The target is a DUF1330 domain-containing protein from Alteromonadales.

Target sequence: MSAYLIIQATVHDWDKFKLYTQAVPPLIKKFGGHYIAMGAPELIEGKRAPKSIVMSQWPSCEAAHAFWDSPEYAEAKKLREGTGEFNIMLMDGLTQTPLE

Starting binder sequence: SRERRRELRRLFRRIERYARRNYPDFYRYLLRMYNEVMSADEDDEEGEEELNILFSFLTIFAAAFLDQ

In silico complex, binder last:
Amino acid sequence: MSAYLIIQATVHDWDKFKLYTQAVPPLIKKFGGHYIAMGAPELIEGKRAPKSIVMSQWPSCEAAHAFWDSPEYAEAKKLREGTGEFNIMLMDGLTQTPLE
Amino acid sequence: SRERRRELRRLFRRIERYARRNYPDFYRYLLRMYNEVMSADEDDEEGEEELNILFSFLTIFAAAFLDQ
Repeated sequence: MSAYLIIQATVHDWDKFKLYTQAVPPLIKKFGGHYIAMGAPELIEGKRAPKSIVMSQWPSCEAAHAFWDSPEYAEAKKLREGTGEFNIMLMDGLTQTPLE
Repeated sequence: SRERRRELRRLFRRIERYARRNYPDFYRYLLRMYNEVMSADEDDEEGEEELNILFSFLTIFAAAFLDQ
């Protein structure tokens, strides 16, 4: 089973947010995720696009939740408090792996 | 600011060889954004937003692929 963690961000306070961007990637790797995309999306149609998107892929939604709920991420999350606006979403992929 | 641009240049050069070799399309994207930011007027608020975004991507990239 594959899952995708999608982060949409607008960052106002880079000096503080920088600490978050340094702390999180090792945690993602530790909990079994990996980055698959990052960029400032091009608006092809519509009126609004997020300022940036970062996407990571996970073996399951359970793995992504283990990262999100970890004490290590709870500490890292404090580093981004007040630095911007964030929408963080988790979704299953279309492909499922065989049962355990 | 001029100090932040110097820091950005150092960070870009740090990741450049790895990104160019391993993620060439993403490298070209980063390079385009880098050139736009570095050529922009320092008073341009839109340029400062792009600088912050690029800082984020470079810092994440370095932490994920270089610093292990």

All structures and changes in binding described here are computed predictions, not measurements.

## Trial 1: F26V

Is F26V a neutral substitution as far as binding goes?

Prediction: No, it is detrimental. Phe26, in the binder's second helix, rests against target Met38, whereas valine finds no lasting contact, probably because it is too short. The starting sequence remains the working design.

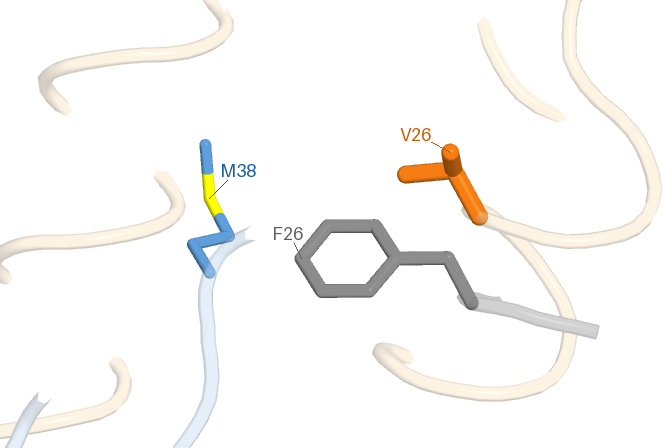
F26V beside target Met38, with the old side chain in gray, the new one in orange and target residues in blue. The close-ups each come from a single predicted structure, whose polar contacts are dashed; the text follows the consensus of the predictions, so the two can differ.

## Trial 2: E49R

Is the E49R variant worse at binding than the working design?

Prediction: No, they are comparable. Glu49, in the binder's third helix, forms a salt bridge with target Lys51. Arginine loses it and only grazes target Trp14, suggesting that the bridge contributes little. Glu49 stays.

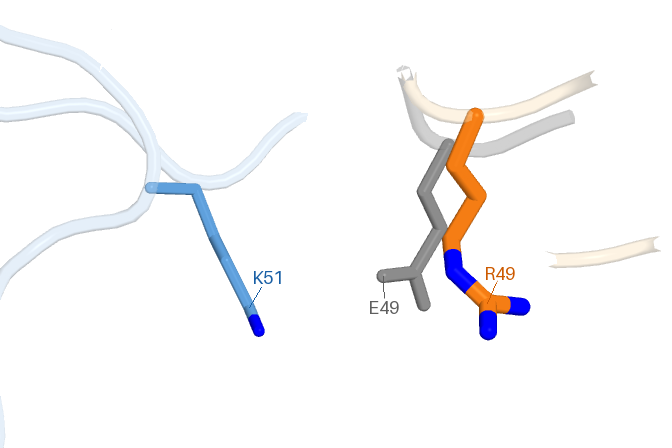
E49R beside target Lys51.

## Trial 3: R4L and F26R

For binding, is R4L with F26R an improvement or a regression?

Prediction: A large regression. Arg4, in the binder's first helix, lies against target Trp14, and binder Phe26 against target Met38. With both replaced, the binder cannot be placed reliably. A charge beside nonpolar Met38 may be unfavorable, but the two effects cannot be separated. Neither substitution is kept.

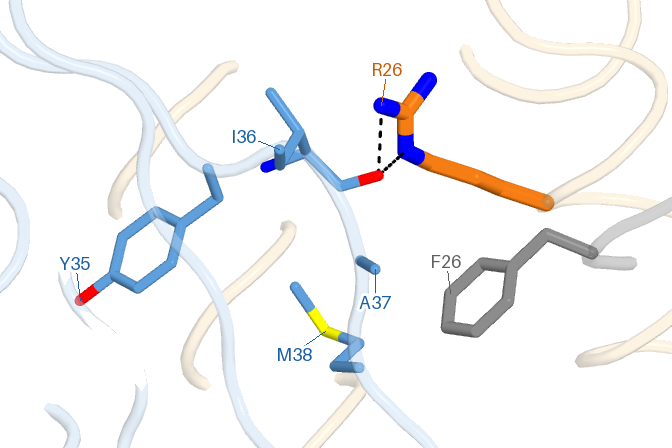
F26R with target Tyr35, Ile36, Ala37 and Met38.

## Trial 4: Y29M

How does Y29M stack up against the working design on binding?

Prediction: Roughly level. Tyr29, in the binder's second helix, covers target Gly39 and hydrogen-bonds to the backbone of target Ala40. Methionine keeps only the Gly39 contact. Elsewhere, binder Glu49 loses its salt bridge, while binder Asn52 gains a possibly compensating hydrogen bond to the backbone of target Val11. Tyr29 stays.

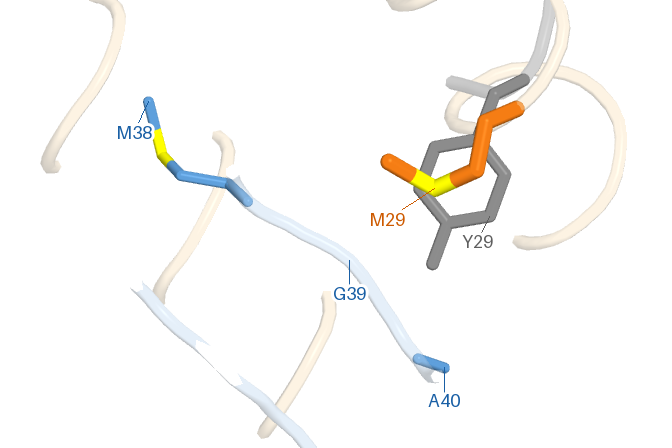
Y29M with target Met38, Gly39 and Ala40.

## Trial 5: R4W and S56V

Suppose R4W and S56V are swapped in. Would that be an upgrade for binding?

Prediction: No, a downgrade. Both binder positions touch target Trp14 before and after, and Val56, in the third helix, also reaches target Phe17. The contacts do not explain the decline, and the pair is dropped.

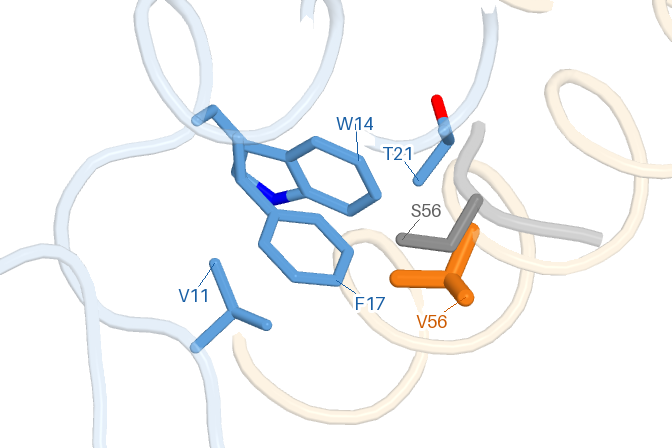
S56V with target Val11, Trp14, Phe17 and Thr21.

## Trial 6: F55W and I60R

Do F55W and I60R together improve or worsen binding?

Prediction: Neither; they look neutral. In the binder's third helix, position 55 shifts from target Trp14 to Lys18. Arg60 keeps isoleucine's contacts with target Thr21, Tyr35 and Met38 and adds Phe17, Pro25 and Val54. Its long hydrocarbon stem may stand in for isoleucine, though the substitutions could also offset each other. Neither is kept.

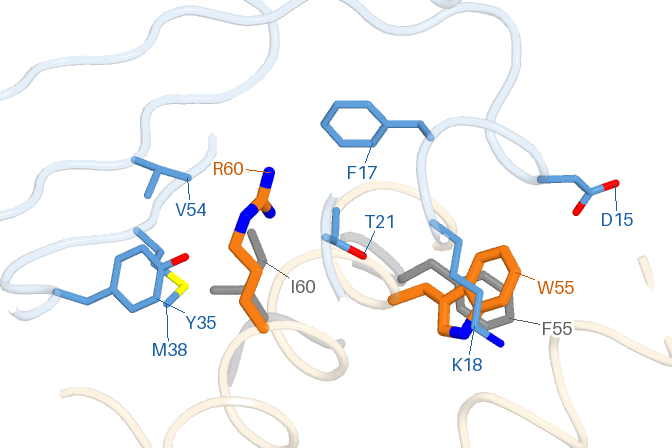
I60R and F55W with target Phe17, Lys18, Thr21, Tyr35, Met38 and Val54.

## Trial 7: A63P

Is A63P a neutral change for binding?

Prediction: No, it is highly detrimental. Binder Ala63 sits against target Pro25, and the proline variant has no dependable bound arrangement. Proline lacks the backbone hydrogen that helical bonding needs, so it probably distorts the third helix. Ala63 stays.

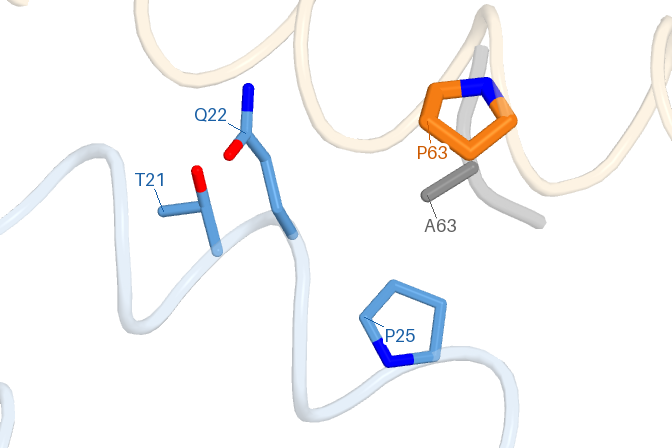
A63P with target Thr21, Gln22 and Pro25.

## Trial 8: Y29H

Does the Y29H variant bind less well than the working design?

Prediction: No, about equally. Histidine gives up tyrosine's contacts with target Gly39 and Ala40, but binder Met33, Glu49 and Asn52 pick up target Ala40, Thr10 and Val11, respectively. As with methionine, the interface seems able to adjust. Tyr29 again stays.

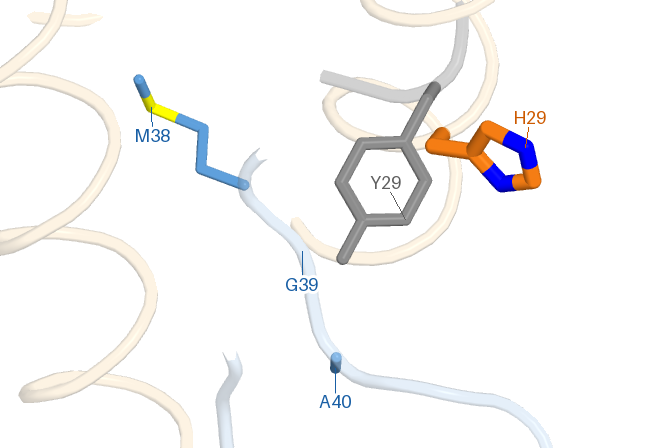
Y29H with target Met38, Gly39 and Ala40.

## Trial 9: I53R

In terms of binding, is I53R an improvement or a regression?

Prediction: An improvement. Ile53, in the binder's third helix, touches target Lys51. Arginine keeps that contact and extends to target Trp14 and Ser52. Its length and flat, charged tip suit an aromatic neighbor, which may explain the gain. Binder Arg4 and Phe55 leave Trp14, and binder Glu49 loses its salt bridge. This variant becomes the working design.

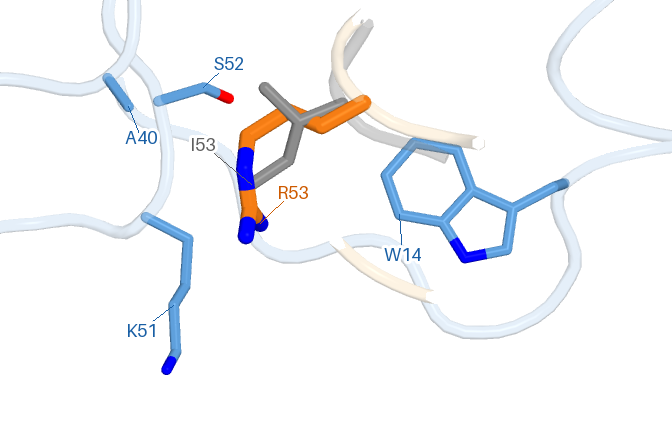
I53R with target Trp14, Ala40, Lys51 and Ser52.

## Trial 10: Y29M and A64L

How does Y29M with A64L compare with the working design on binding?

Prediction: Far behind it. Binder Tyr29 meets target Gly39 and Ala40, and Ala64, in the binder's third helix, meets target Tyr35. The variant has no trustworthy placement. Leucine crowding Tyr35 is a plausible cause, since Y29M alone is neutral, although that comparison predates Arg53. The pair is dropped.

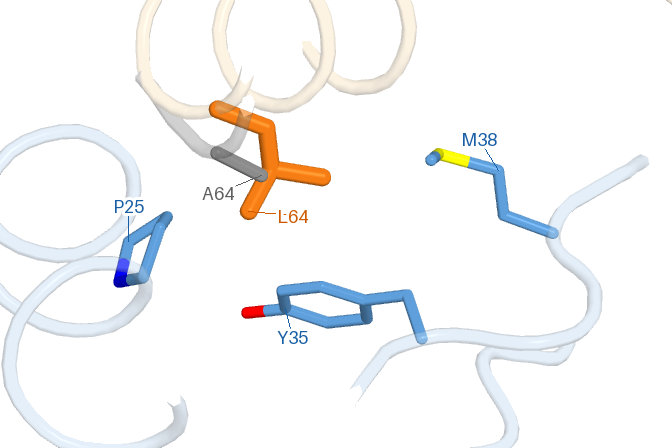
A64L with target Pro25, Tyr35 and Met38.

## Trial 11: S56L and F57N

Would swapping in S56L and F57N be an upgrade for binding?

Prediction: No, a steep downgrade. Phe57, in the binder's third helix, spans target Met38, Gly39 and Ser52. Asparagine touches Met38 and hydrogen-bonds to the Gly39 backbone, but loses Ser52. Binder Leu56 presses on target Phe17, which serine only brushes, and binder Arg53 leaves target Trp14. Losing the ring may matter most, but neither substitution is tested alone. Both are discarded.

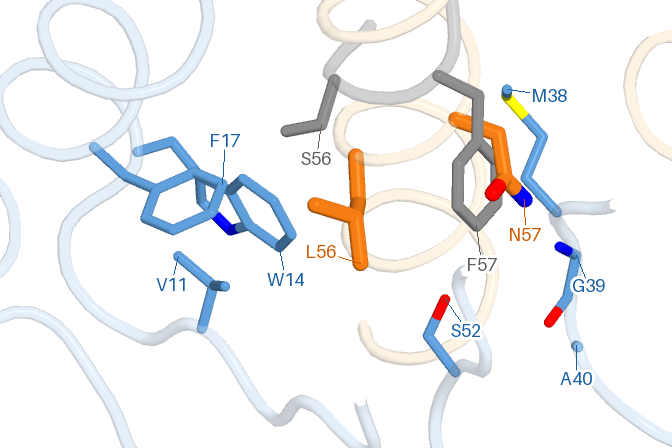
F57N and S56L with target Trp14, Phe17, Met38, Gly39 and Ser52.

## Trial 12: N52Q and F57N

Does N52Q with F57N improve or worsen binding?

Prediction: It worsens it greatly. Binder position 52 touches target Trp14 with either side chain, while binder Asn57 retains target Met38 but loses Gly39 and Ser52. Both pairs containing F57N fall sharply, which points to the aromatic ring without isolating it. The working design is unchanged.

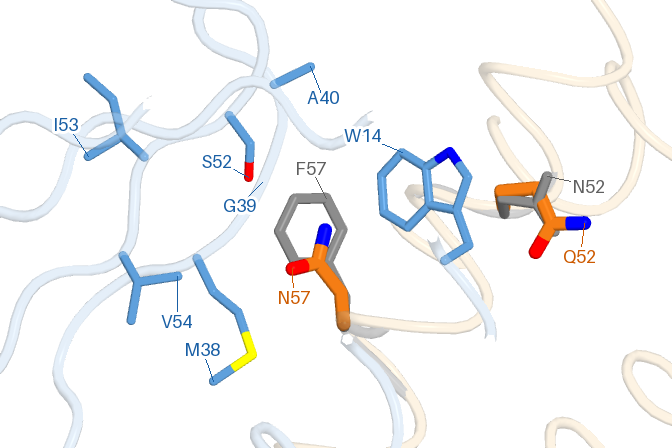
F57N and N52Q with target Trp14, Met38, Gly39 and Ser52.

## Trial 13: F26L

Is F26L neutral as far as binding goes?

Prediction: No, it is very detrimental. Leucine hardly reaches target Met38, against which binder Phe26 rests. Together with the valine result, this suggests that being nonpolar is not enough, and that the ring's reach and broad face suit methionine. Phe26 stays.

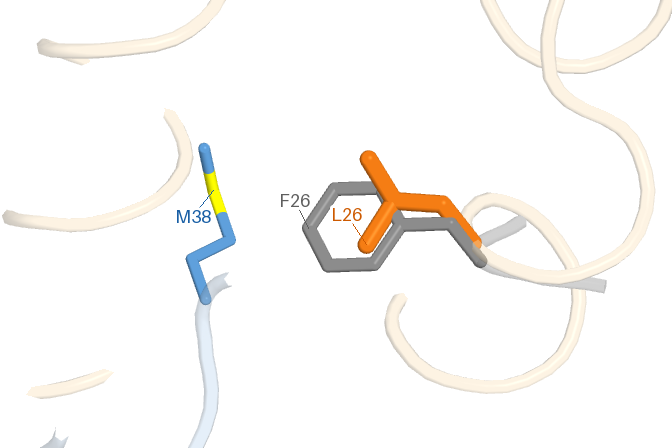
F26L beside target Met38.

## Trial 14: I60S

Is the I60S variant worse at binding than the working design?

Prediction: Yes, far worse. Binder Ile60 nestles among target Thr21, Tyr35 and Met38, and with serine no convincing complex emerges. Small, polar serine probably leaves empty a space that isoleucine, or the long arginine of trial 6, can fill. Ile60 stays.

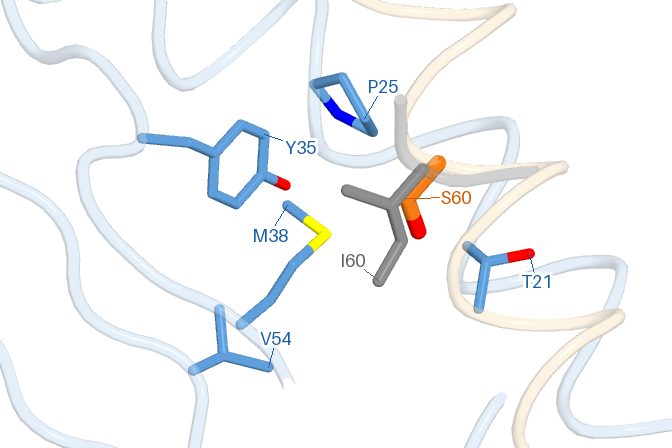
I60S with target Thr21, Pro25, Tyr35, Met38 and Val54.

## Trial 15: T59Y

Is T59Y an improvement or a regression for binding?

Prediction: Neither; it performs on par. Thr59, in the binder's third helix, touches target Thr21 and Gln22. Tyrosine keeps Gln22 and trades Thr21 for packing and a hydrogen bond with target Lys18. Losses elsewhere may cancel any gain: binder Phe55 leaves Lys18, and binder Arg4 loses its salt bridge to target Asp15. Thr59 stays.

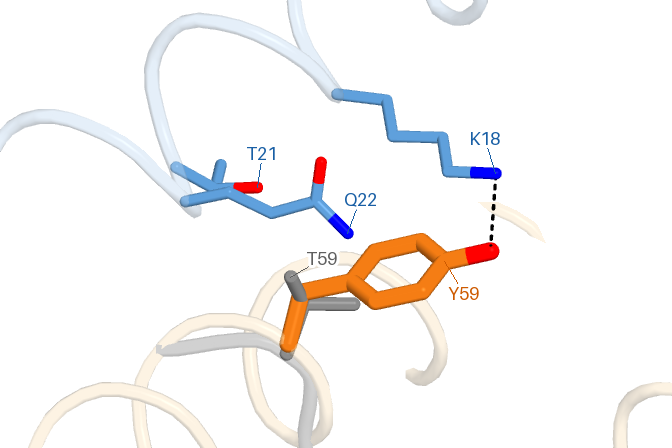
T59Y with target Lys18, Thr21 and Gln22.

## Trial 16: F55D and F65Y

How does F55D with F65Y stack up against the working design on binding?

Prediction: Ahead of it. Binder Phe55 leans on target Lys18, and aspartate turns that contact into a salt bridge. Farther along the third helix, Phe65 has no stable partner, while tyrosine just brushes target Tyr35. The charge pair is the likelier source of the gain, but neither substitution is tested alone. Both join the working design.

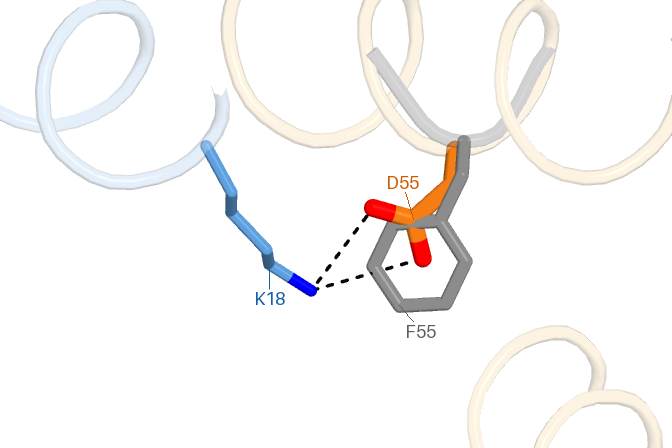
F55D beside target Lys18.

## What this target wants from a binder

The best design carries I53R, F55D and F65Y, and is predicted to bind far better than the starting one.

Final binder sequence: SRERRRELRRLFRRIERYARRNYPDFYRYLLRMYNEVMSADEDDEEGEEELNRLDSFLTIFAAAYLDQ

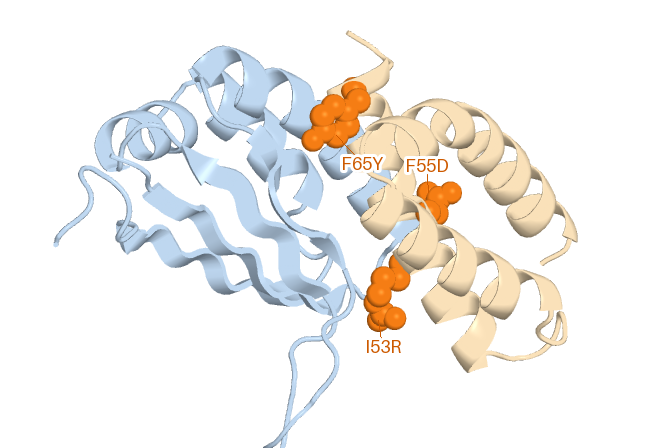
The final complex, with the target in pale blue, the binder in pale orange and the side chains changed by I53R, F55D and F65Y as orange spheres.

The binder's third helix carries most of the modelled interface, helped by the second. Around target Met38 and Tyr35, the predictions favor phenylalanine at binder position 26 and probably 57, and a substantial side chain such as isoleucine at 60. Alanine appears to suit binder positions 63 and 64, against target Pro25 and Tyr35. Toward target Trp14 and Lys18, they favor arginine at binder position 53 and aspartate at 55, the latter tested only alongside Tyr65. Binder positions 29, 49 and 59 tolerate the single substitutions tried, without gain.

The predictions argue against shrinking binder residues 26 or 60 and against proline at 63. Less certainly, because they come in pairs, asparagine at 57, leucine at 64 and R4W with S56V are also disfavored. Added contacts alone do not ensure better predicted binding.